Target, a sortase from Alphaproteobacteria: MSSLTYEEAGPKTRIGRLSRRRAVVFASGMLAAVGLWQIGETGMILGKAWLAPILIEDAWTARREAAISADGEVAGAYKPWPWADTEPVARLVFPRQGVSRIALSGATGRNMAFGPTLSENAPLPAFFGHRDTHFALLAGIAAGDPILWEHPDGTVREYRVSETAVMRKDRIQVPVGDQTDRIVLVTCYPFDALTAGGDDRFVVLAEAVPPEIAMAGQETKSSEP
Starting binder, a 63-residue minibinder: MFYDDGYAVVLTYEFDRDNNVMLLERYFYDTGETYFTIIELDEDLSSYSDEEAIEYVYYNYLR

Predicted starting complex, target first:
Amino acid sequence: MSSLTYEEAGPKTRIGRLSRRRAVVFASGMLAAVGLWQIGETGMILGKAWLAPILIEDAWTARREAAISADGEVAGAYKPWPWADTEPVARLVFPRQGVSRIALSGATGRNMAFGPTLSENAPLPAFFGHRDTHFALLAGIAAGDPILWEHPDGTVREYRVSETAVMRKDRIQVPVGDQTDRIVLVTCYPFDALTAGGDDRFVVLAEAVPPEIAMAGQETKSSEP
Amino acid sequence: MFYDDGYAVVLTYEFDRDNNVMLLERYFYDTGETYFTIIELDEDLSSYSDEEAIEYVYYNYLR
């Protein structure tokens, strides 16, 4: 009869074992879910960093090929991924520096992580980029250097650097010019700073090469008297 | 409304809220030149209307 008093272990032990087993399964499932979430988060970050330049290049190439084939810009956005809040809007080519950069719509901090950004409504086309990544090449830029702007419609405009200057971030001023197609490029300064942030900006002003050079490349046979 | 102090006038402006940057075009009467002006703000004006932002920028940065 004393075994019955200790034996509460039978049904209670079975219930206790099932409750404890369910708790262990639940806790293990939660830990596994957290672990999978962490792996997924890390994998997403690394995957985005590795794939983003490829997807941006592909979106740009697709946009430009479609525009060239259709003799104009194709309707709709060419997002590098379906949920992107930006799209490629220009390619800047720096022949002397041997690099090119795809610029993105919207001059936001998020977009500058992926490439230089173009301010679409500015008085001059303004490109912004980080000095330690996409605009690091500007450390070597000099007056007279060519910059090519590949547009979405398939045209390429040539610019020449006219001047560079260091300016405060709260008083950047560049002359617009009456009759000159100009662009401006802006990045942080100095280029060898050890930390991000600072009040100085390196400003590059470039002027278009006269349109008759571009027209000669485009109009060789289509003129009608 | 354009901001004109007799030395320079703001022709156009755009406030980029995401970067807290004012982009504007100014004409200077003494030189006859037009400048593109970029002002990165330290103050967070992201809640300002465009009119409030240009007014703040004009009186604190431009004059």

Everything below, structures and binding effects alike, came from computation and not from experiment.

The site on the target combined a greasy patch (A122, P123, L124, A126, F128, V174, V184) with a polar, charged edge (K169, D170, Q173, D199, R201). The binder laid its third strand along it. Backbone hydrogen bonds joined binder T34, F36, I38 and E40 to target V176, V174, I172 and K169. Between them, F36 covered much of the greasy patch, Y35 lay against Q173, V174 and P175, and E40 formed a salt bridge with R201. Each variant below was compared with the current lead, at first the starting binder.

## Variant 1: L24I/I38V

L24, on the binder's second strand, only grazed the target's P123. I38, on the third, lay against F128 and I172 and shared a backbone hydrogen bond with I172.

This variant ranked level with the current lead, which stayed in place. V38 kept the backbone bond and its contact with I172 but lost F128, while I24 still grazed P123. Both swaps kept a greasy side chain, which may be why so little changed.

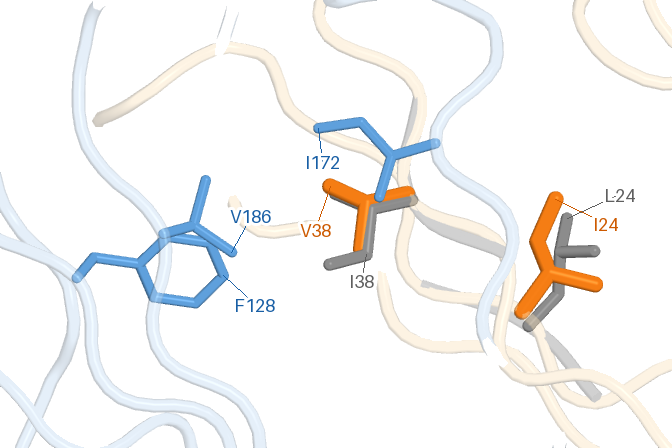
Binder swaps L24I and I38V near target F128, I172 and V186, with old side chains gray, new ones orange and target residues blue. Each close-up shows one of several predicted models, with close polar atoms joined by dashes; the text follows the consensus of the predictions, so the two can differ.

## Variant 2: E25R/R26F

These neighbors sit on the second strand. E25 rested against the target's P123, and R26 hydrogen-bonded to Q173.

The pair was predicted to diminish binding greatly, so the lead was unchanged. R25 still met P123, but F26 had no lasting contact with the target. Phenylalanine's side chain cannot hydrogen-bond to Q173, a likely part of the cost, though the two swaps were not tested apart.

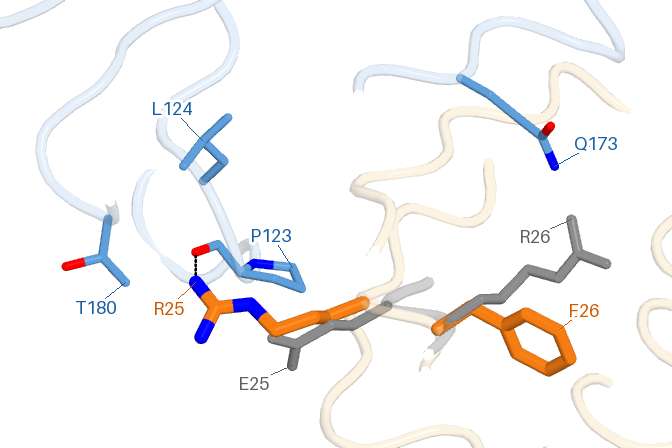
Binder swaps E25R and R26F, with target P123, L124, Q173 and T180.

## Variant 3: F36W/Y61Q

F36 was the binder's broadest greasy contact, touching A122, P123, L124, A126, V174 and V184. Y61, on the helix, lay against the target's D170.

The ranking was about equal, and the lead held. W36 kept the backbone bond to V174 and touched P123, L124 and V176, but gave up the deeper-listed A122, A126 and V184. Q61 made only slight contact with D170. Elsewhere, binder D42 lost its salt bridge with K169, while V21 and E40 gained contact with F128. Tryptophan is also large and aromatic, which may have limited the loss.

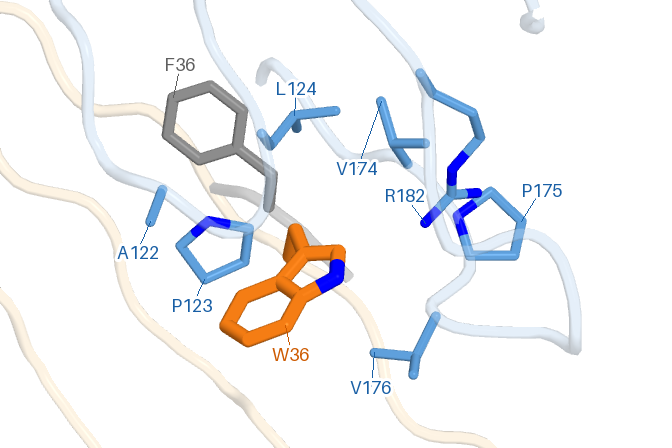
Binder swap F36W among target A122, P123, L124, V174, P175, V176 and R182.

## Variant 4: L23Y/R26P

L23 lightly touched the target's S119 and A122 from the second strand. R26 again held the hydrogen bond to Q173.

This variant ranked far lower and was not carried forward. The model gave no dependable placement, so the new contacts cannot be described. Proline, like phenylalanine before it, lacks the charged, polar side chain that reached Q173; that may have contributed, but L23Y could also be to blame.

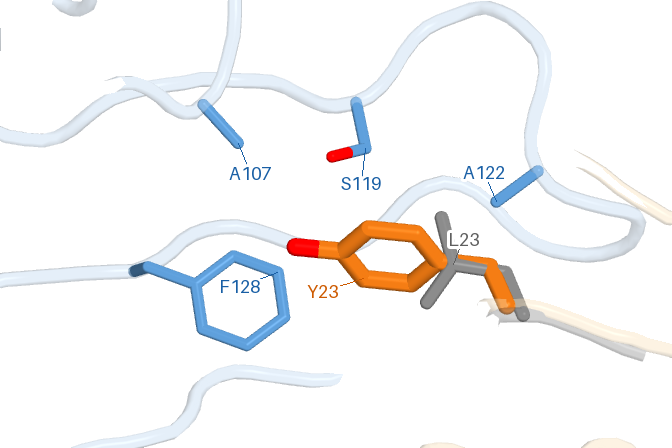
Binder swap L23Y near target A107, S119, A122 and F128.

## Variant 5: E14L/E40H

E14, on the first strand, rested against the target's N121. E40, just past the third strand, paired with K169 through its backbone and with R201 through a salt bridge.

Predicted binding fell sharply, leaving the lead as it was. Again no trustworthy pose emerged to show what replaced those contacts. Histidine does not carry glutamate's negative charge, so a weaker match to R201 is a plausible cause, though E14L may share it.

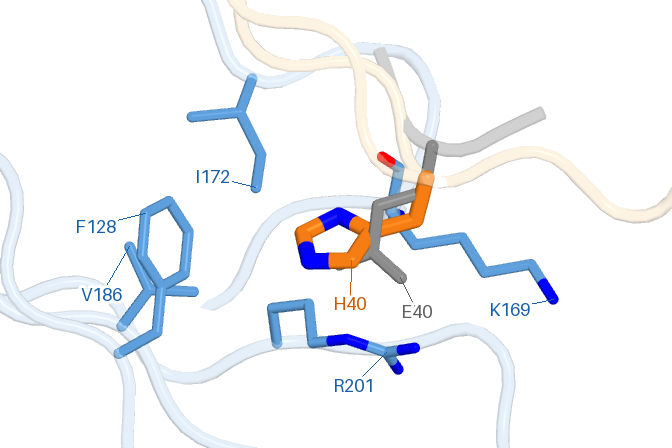
Binder swap E40H near target F128, K169, I172, V186 and R201.

## Variant 6: T37V/I39H

Both residues lie on the third strand. T37 touched and hydrogen-bonded to the target's Q173; I39 lay against D170.

The variant ranked lower, and the lead remained. V37 still touched Q173 but without the hydrogen bond, which valine's side chain cannot make. That loss may have mattered. H39 stayed against D170 and added a side-chain hydrogen bond to its backbone, while binder Y61 lost its own contact there.

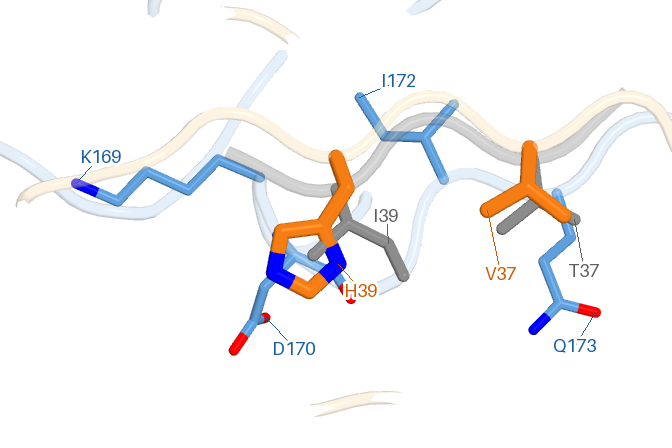
Binder swaps T37V and I39H beside target K169, D170, I172 and Q173.

## Variant 7: N19Q/Y35I/F36W

N19, in a loop, made faint contact with the target's A107 and M112. Y35 covered Q173, V174 and P175, and F36 filled its greasy patch.

Together these swaps were predicted to weaken binding severely, so none was kept. Q19 gained a side-chain hydrogen bond to the backbone of A107 and touched T108. W36 retained most of the old contacts, losing L124. I35 kept Q173 and P175 but lost V174. Since isoleucine is smaller and has no aromatic ring, Y35I is a reasonable suspect, not a proven one.

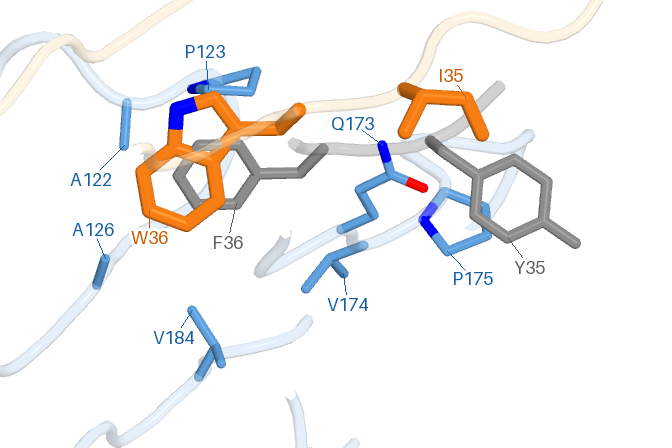
Binder swaps Y35I and F36W among target A122, P123, A126, Q173, V174, P175 and V184.

## Variant 8: F28H/I39N/E40N

F28, on the second strand, slightly touched the target's Q173. I39 lay against D170, and E40 bridged K169 and R201.

This variant ranked far below the lead, which was retained. H28 had no stable contact. N39 replaced greasy contact with a side-chain hydrogen bond to D170's backbone. N40 kept its backbone pairing with K169 and added a side-chain bond to that residue's backbone, but lost R201. Asparagine is neutral, so the missing salt bridge probably hurt.

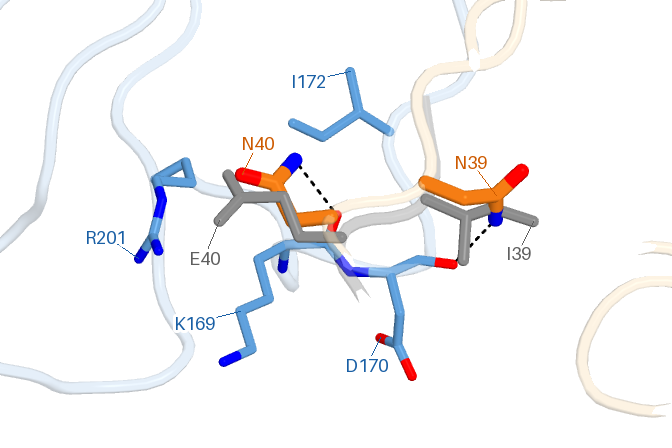
Binder swaps I39N and E40N near target K169, D170, I172 and R201.

## Variant 9: E14D/D18A

E14 rested against the target's N121, and D18, in the loop after the first strand, touched T108.

The variant ranked higher and became the current lead, carrying both swaps forward. D14 still met N121, while A18 now contacted G106, A107 and T108. Alanine's small, uncharged side chain may suit these small residues better, although E14D was not separated from it. One blemish appeared: binder D42 sat near the target's D199, a like charge.

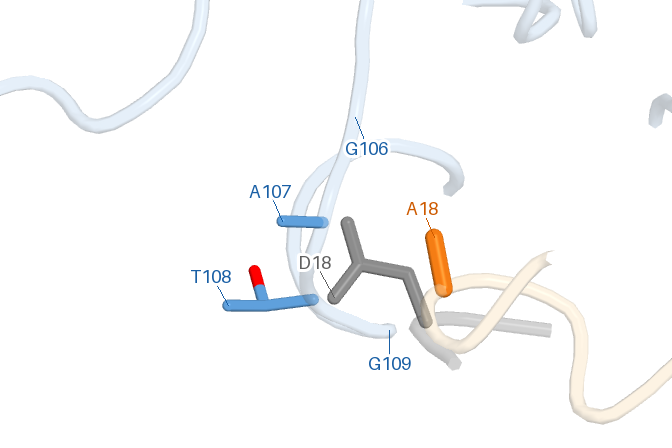
Binder swap D18A near target G106, A107, T108 and G109, with the old binder laid onto the new pose.

## Variant 10: D16L/D42G

In the new lead, D16 hydrogen-bonded to the target's S119. D42 formed a salt bridge with K169 but also sat near D199.

The change was predicted to leave binding about the same, and the lead stood. L16 only skimmed A107 and S119, and G42 touched nothing lastingly. Binder N19 lost its hydrogen bond to T117 but gained contact with T108. Removing D42's charge ends both the attraction to K169 and the repulsion from D199, so these effects may have roughly cancelled.

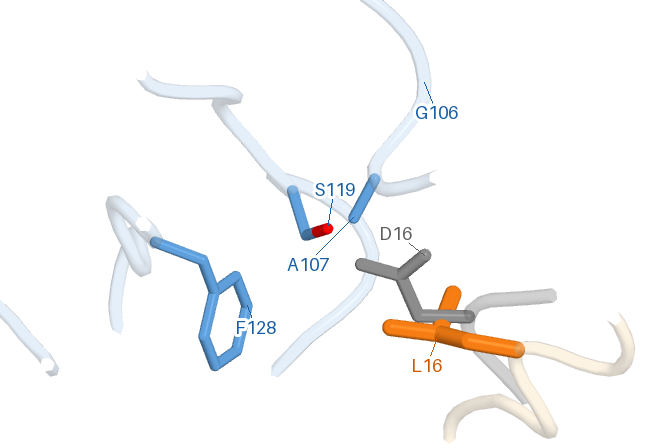
Binder swap D16L near target G106, A107, S119 and F128.

## Variant 11: F36L/L41P/S47D

F36 still covered A122, P123, L124, A126 and V184 on the target. L41 and S47, both in loops, had no lasting contact.

This variant ranked higher, and all its swaps passed into the new current lead. L36 kept the backbone bond to V174 but touched only P123 and L124. P41 made slight contact with K169, D47 made none, and L23 gained S119. The contacts do not explain the gain, nor show which swap brought it.

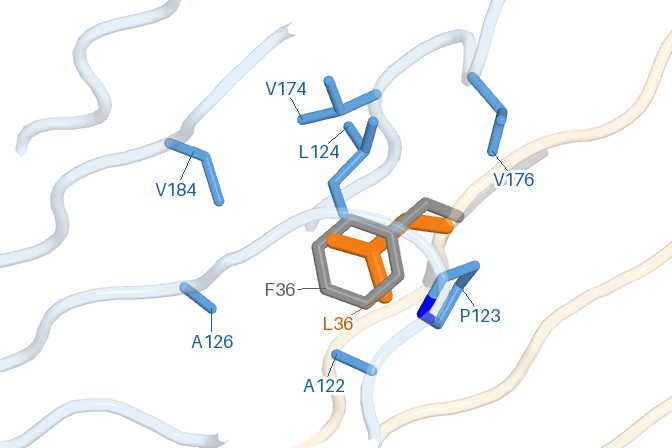
Binder swap F36L among target A122, P123, L124, A126, V174, V176 and V184.

## Variant 12: M1Q/Y7T/T12P

None of these binder residues, from the first loop and first strand, had a lasting contact with the target.

The ranking barely moved, and the lead was kept. The new residues also stayed clear of the target. Nearby, Y13 gained a hydrogen bond from its backbone to N121 and touched A122, while A18 lost A107 and L23 lost S119. Distance from the interface probably explains the small effect.

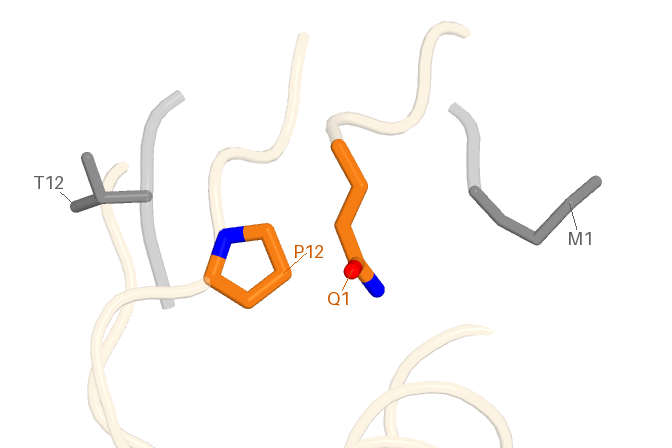
Binder swaps M1Q and T12P, with the old binder laid onto the new pose and no target residue close enough to be drawn.

## Variant 13: I39Y/D42Y

I39 lay against the target's D170; D42 held its salt bridge with K169 near D199.

The pair was predicted to diminish binding, so the lead did not change. Y39 still met D170, though binder Y61 no longer did. Y42 hydrogen-bonded to R168 and touched K169 and D199. Lost charge alone is a weak explanation, because D42G came without a clear penalty; tyrosine's added bulk may be the problem.

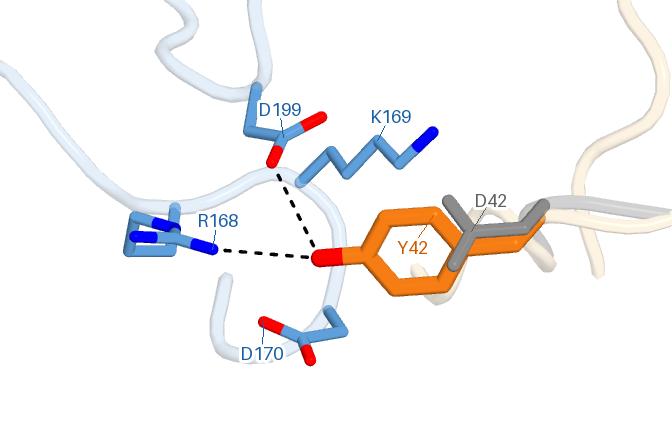
Binder swap D42Y near target R168, K169, D170 and D199.

## Variant 14: M1Q/F2Y/D30E

All three residues occupy binder loops without lasting target contact.

No meaningful shift in ranking followed, and the lead stayed. The replacements remained out of contact too, which likely accounts for the result.

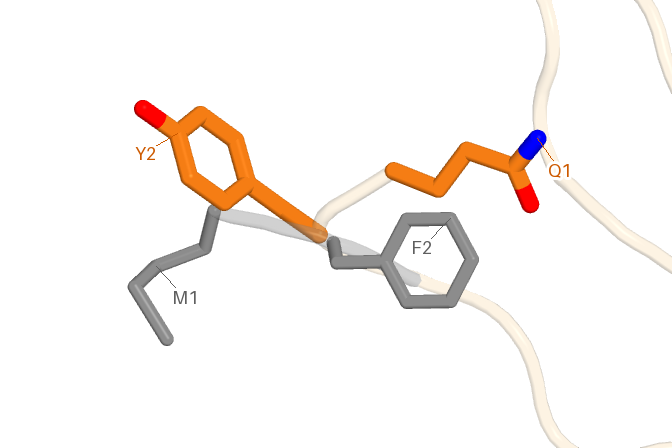
Binder swaps M1Q and F2Y, with the old binder laid onto the new pose and no target residue close enough to be drawn.

## Variant 15: T34M/I39K/E40D

T34 touched the target's V176 and paired with its backbone. I39 lay against D170, and E40 held K169 and R201.

This variant ranked far lower and was set aside. Yet M34 and D40 kept the contacts of the residues they replaced, salt bridge included, and K39 added a side-chain hydrogen bond to D170's backbone. The contacts therefore leave the large drop unexplained.

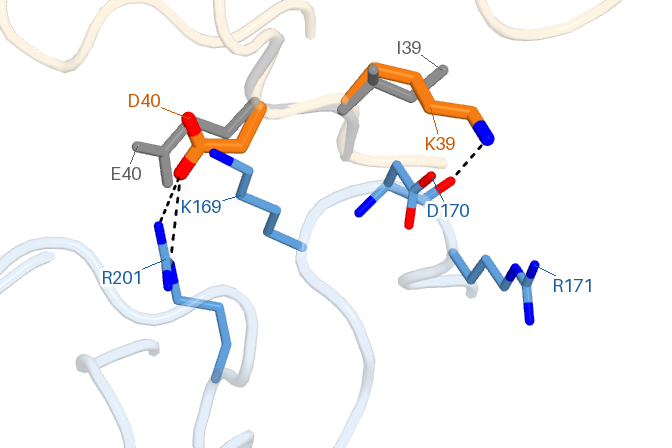
Binder swaps I39K and E40D near target K169, D170, R171 and R201.

## Variant 16: D30E/I54M

D30 sits in a loop and I54 on the helix, neither in lasting contact with the target.

The variant ranked on par with the lead, which was not replaced. E30 and M54 made no lasting contact either, so a near-neutral result is unsurprising.

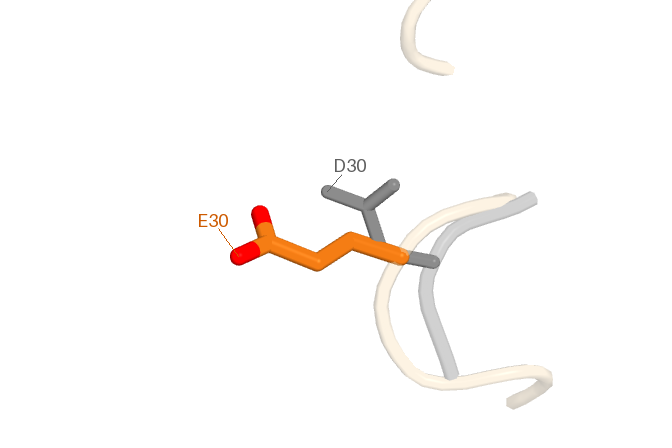
Binder swap D30E, with no target residue close enough to be drawn.

## The final design

The best design was the lead set by F36L/L41P/S47D, which also carried E14D/D18A. It ranked far higher than the starting binder, and its interface was modelled with confidence.

Final binder: MFYDDGYAVVLTYDFDRANNVMLLERYFYDTGETYLTIIEPDEDLSDYSDEEAIEYVYYNYLR

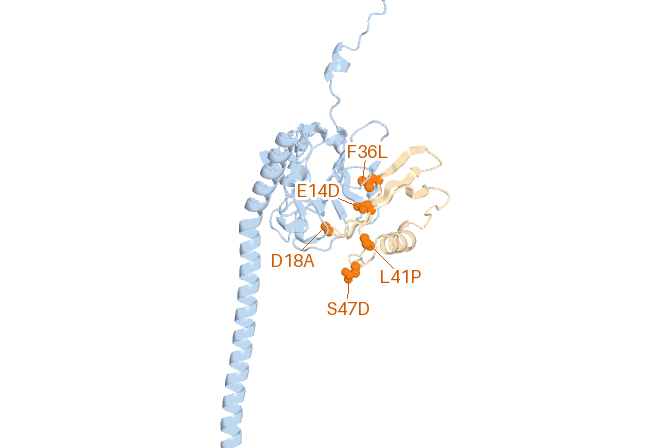
The whole final complex, with the target pale blue, the binder pale orange and the side chains that differ from the start shown as orange spheres.

## What this target wants from a binder

The predictions favor a strand paired with target residues K169 to V176, through binder positions 34, 36, 38 and 40. At 36, they favor a greasy side chain against P123 and L124: leucine appeared in the best design, and tryptophan was tolerated in one pairing. Isoleucine or valine served at 38. Tyrosine at 35 looks worth keeping beside Q173, V174 and P175.

Glutamate is favored at 40, facing K169 and R201. Variants with histidine, asparagine or even aspartate there all ranked far lower, though always alongside other swaps. Isoleucine is the safest choice at 39: histidine, asparagine, tyrosine and lysine all appeared in lower-ranked variants, again never alone. Arginine at 26 also merits caution before replacement, although its bond to Q173 is absent from the final pose.

Near G106 to T108, small alanine at 18 is favored, with aspartate at 14 beside N121. At 42, aspartate or glycine seems acceptable, while bulky tyrosine is better avoided. Positions 1, 2, 7, 12, 30 and 54 lie away from the target, and the swaps tried there had little predicted effect.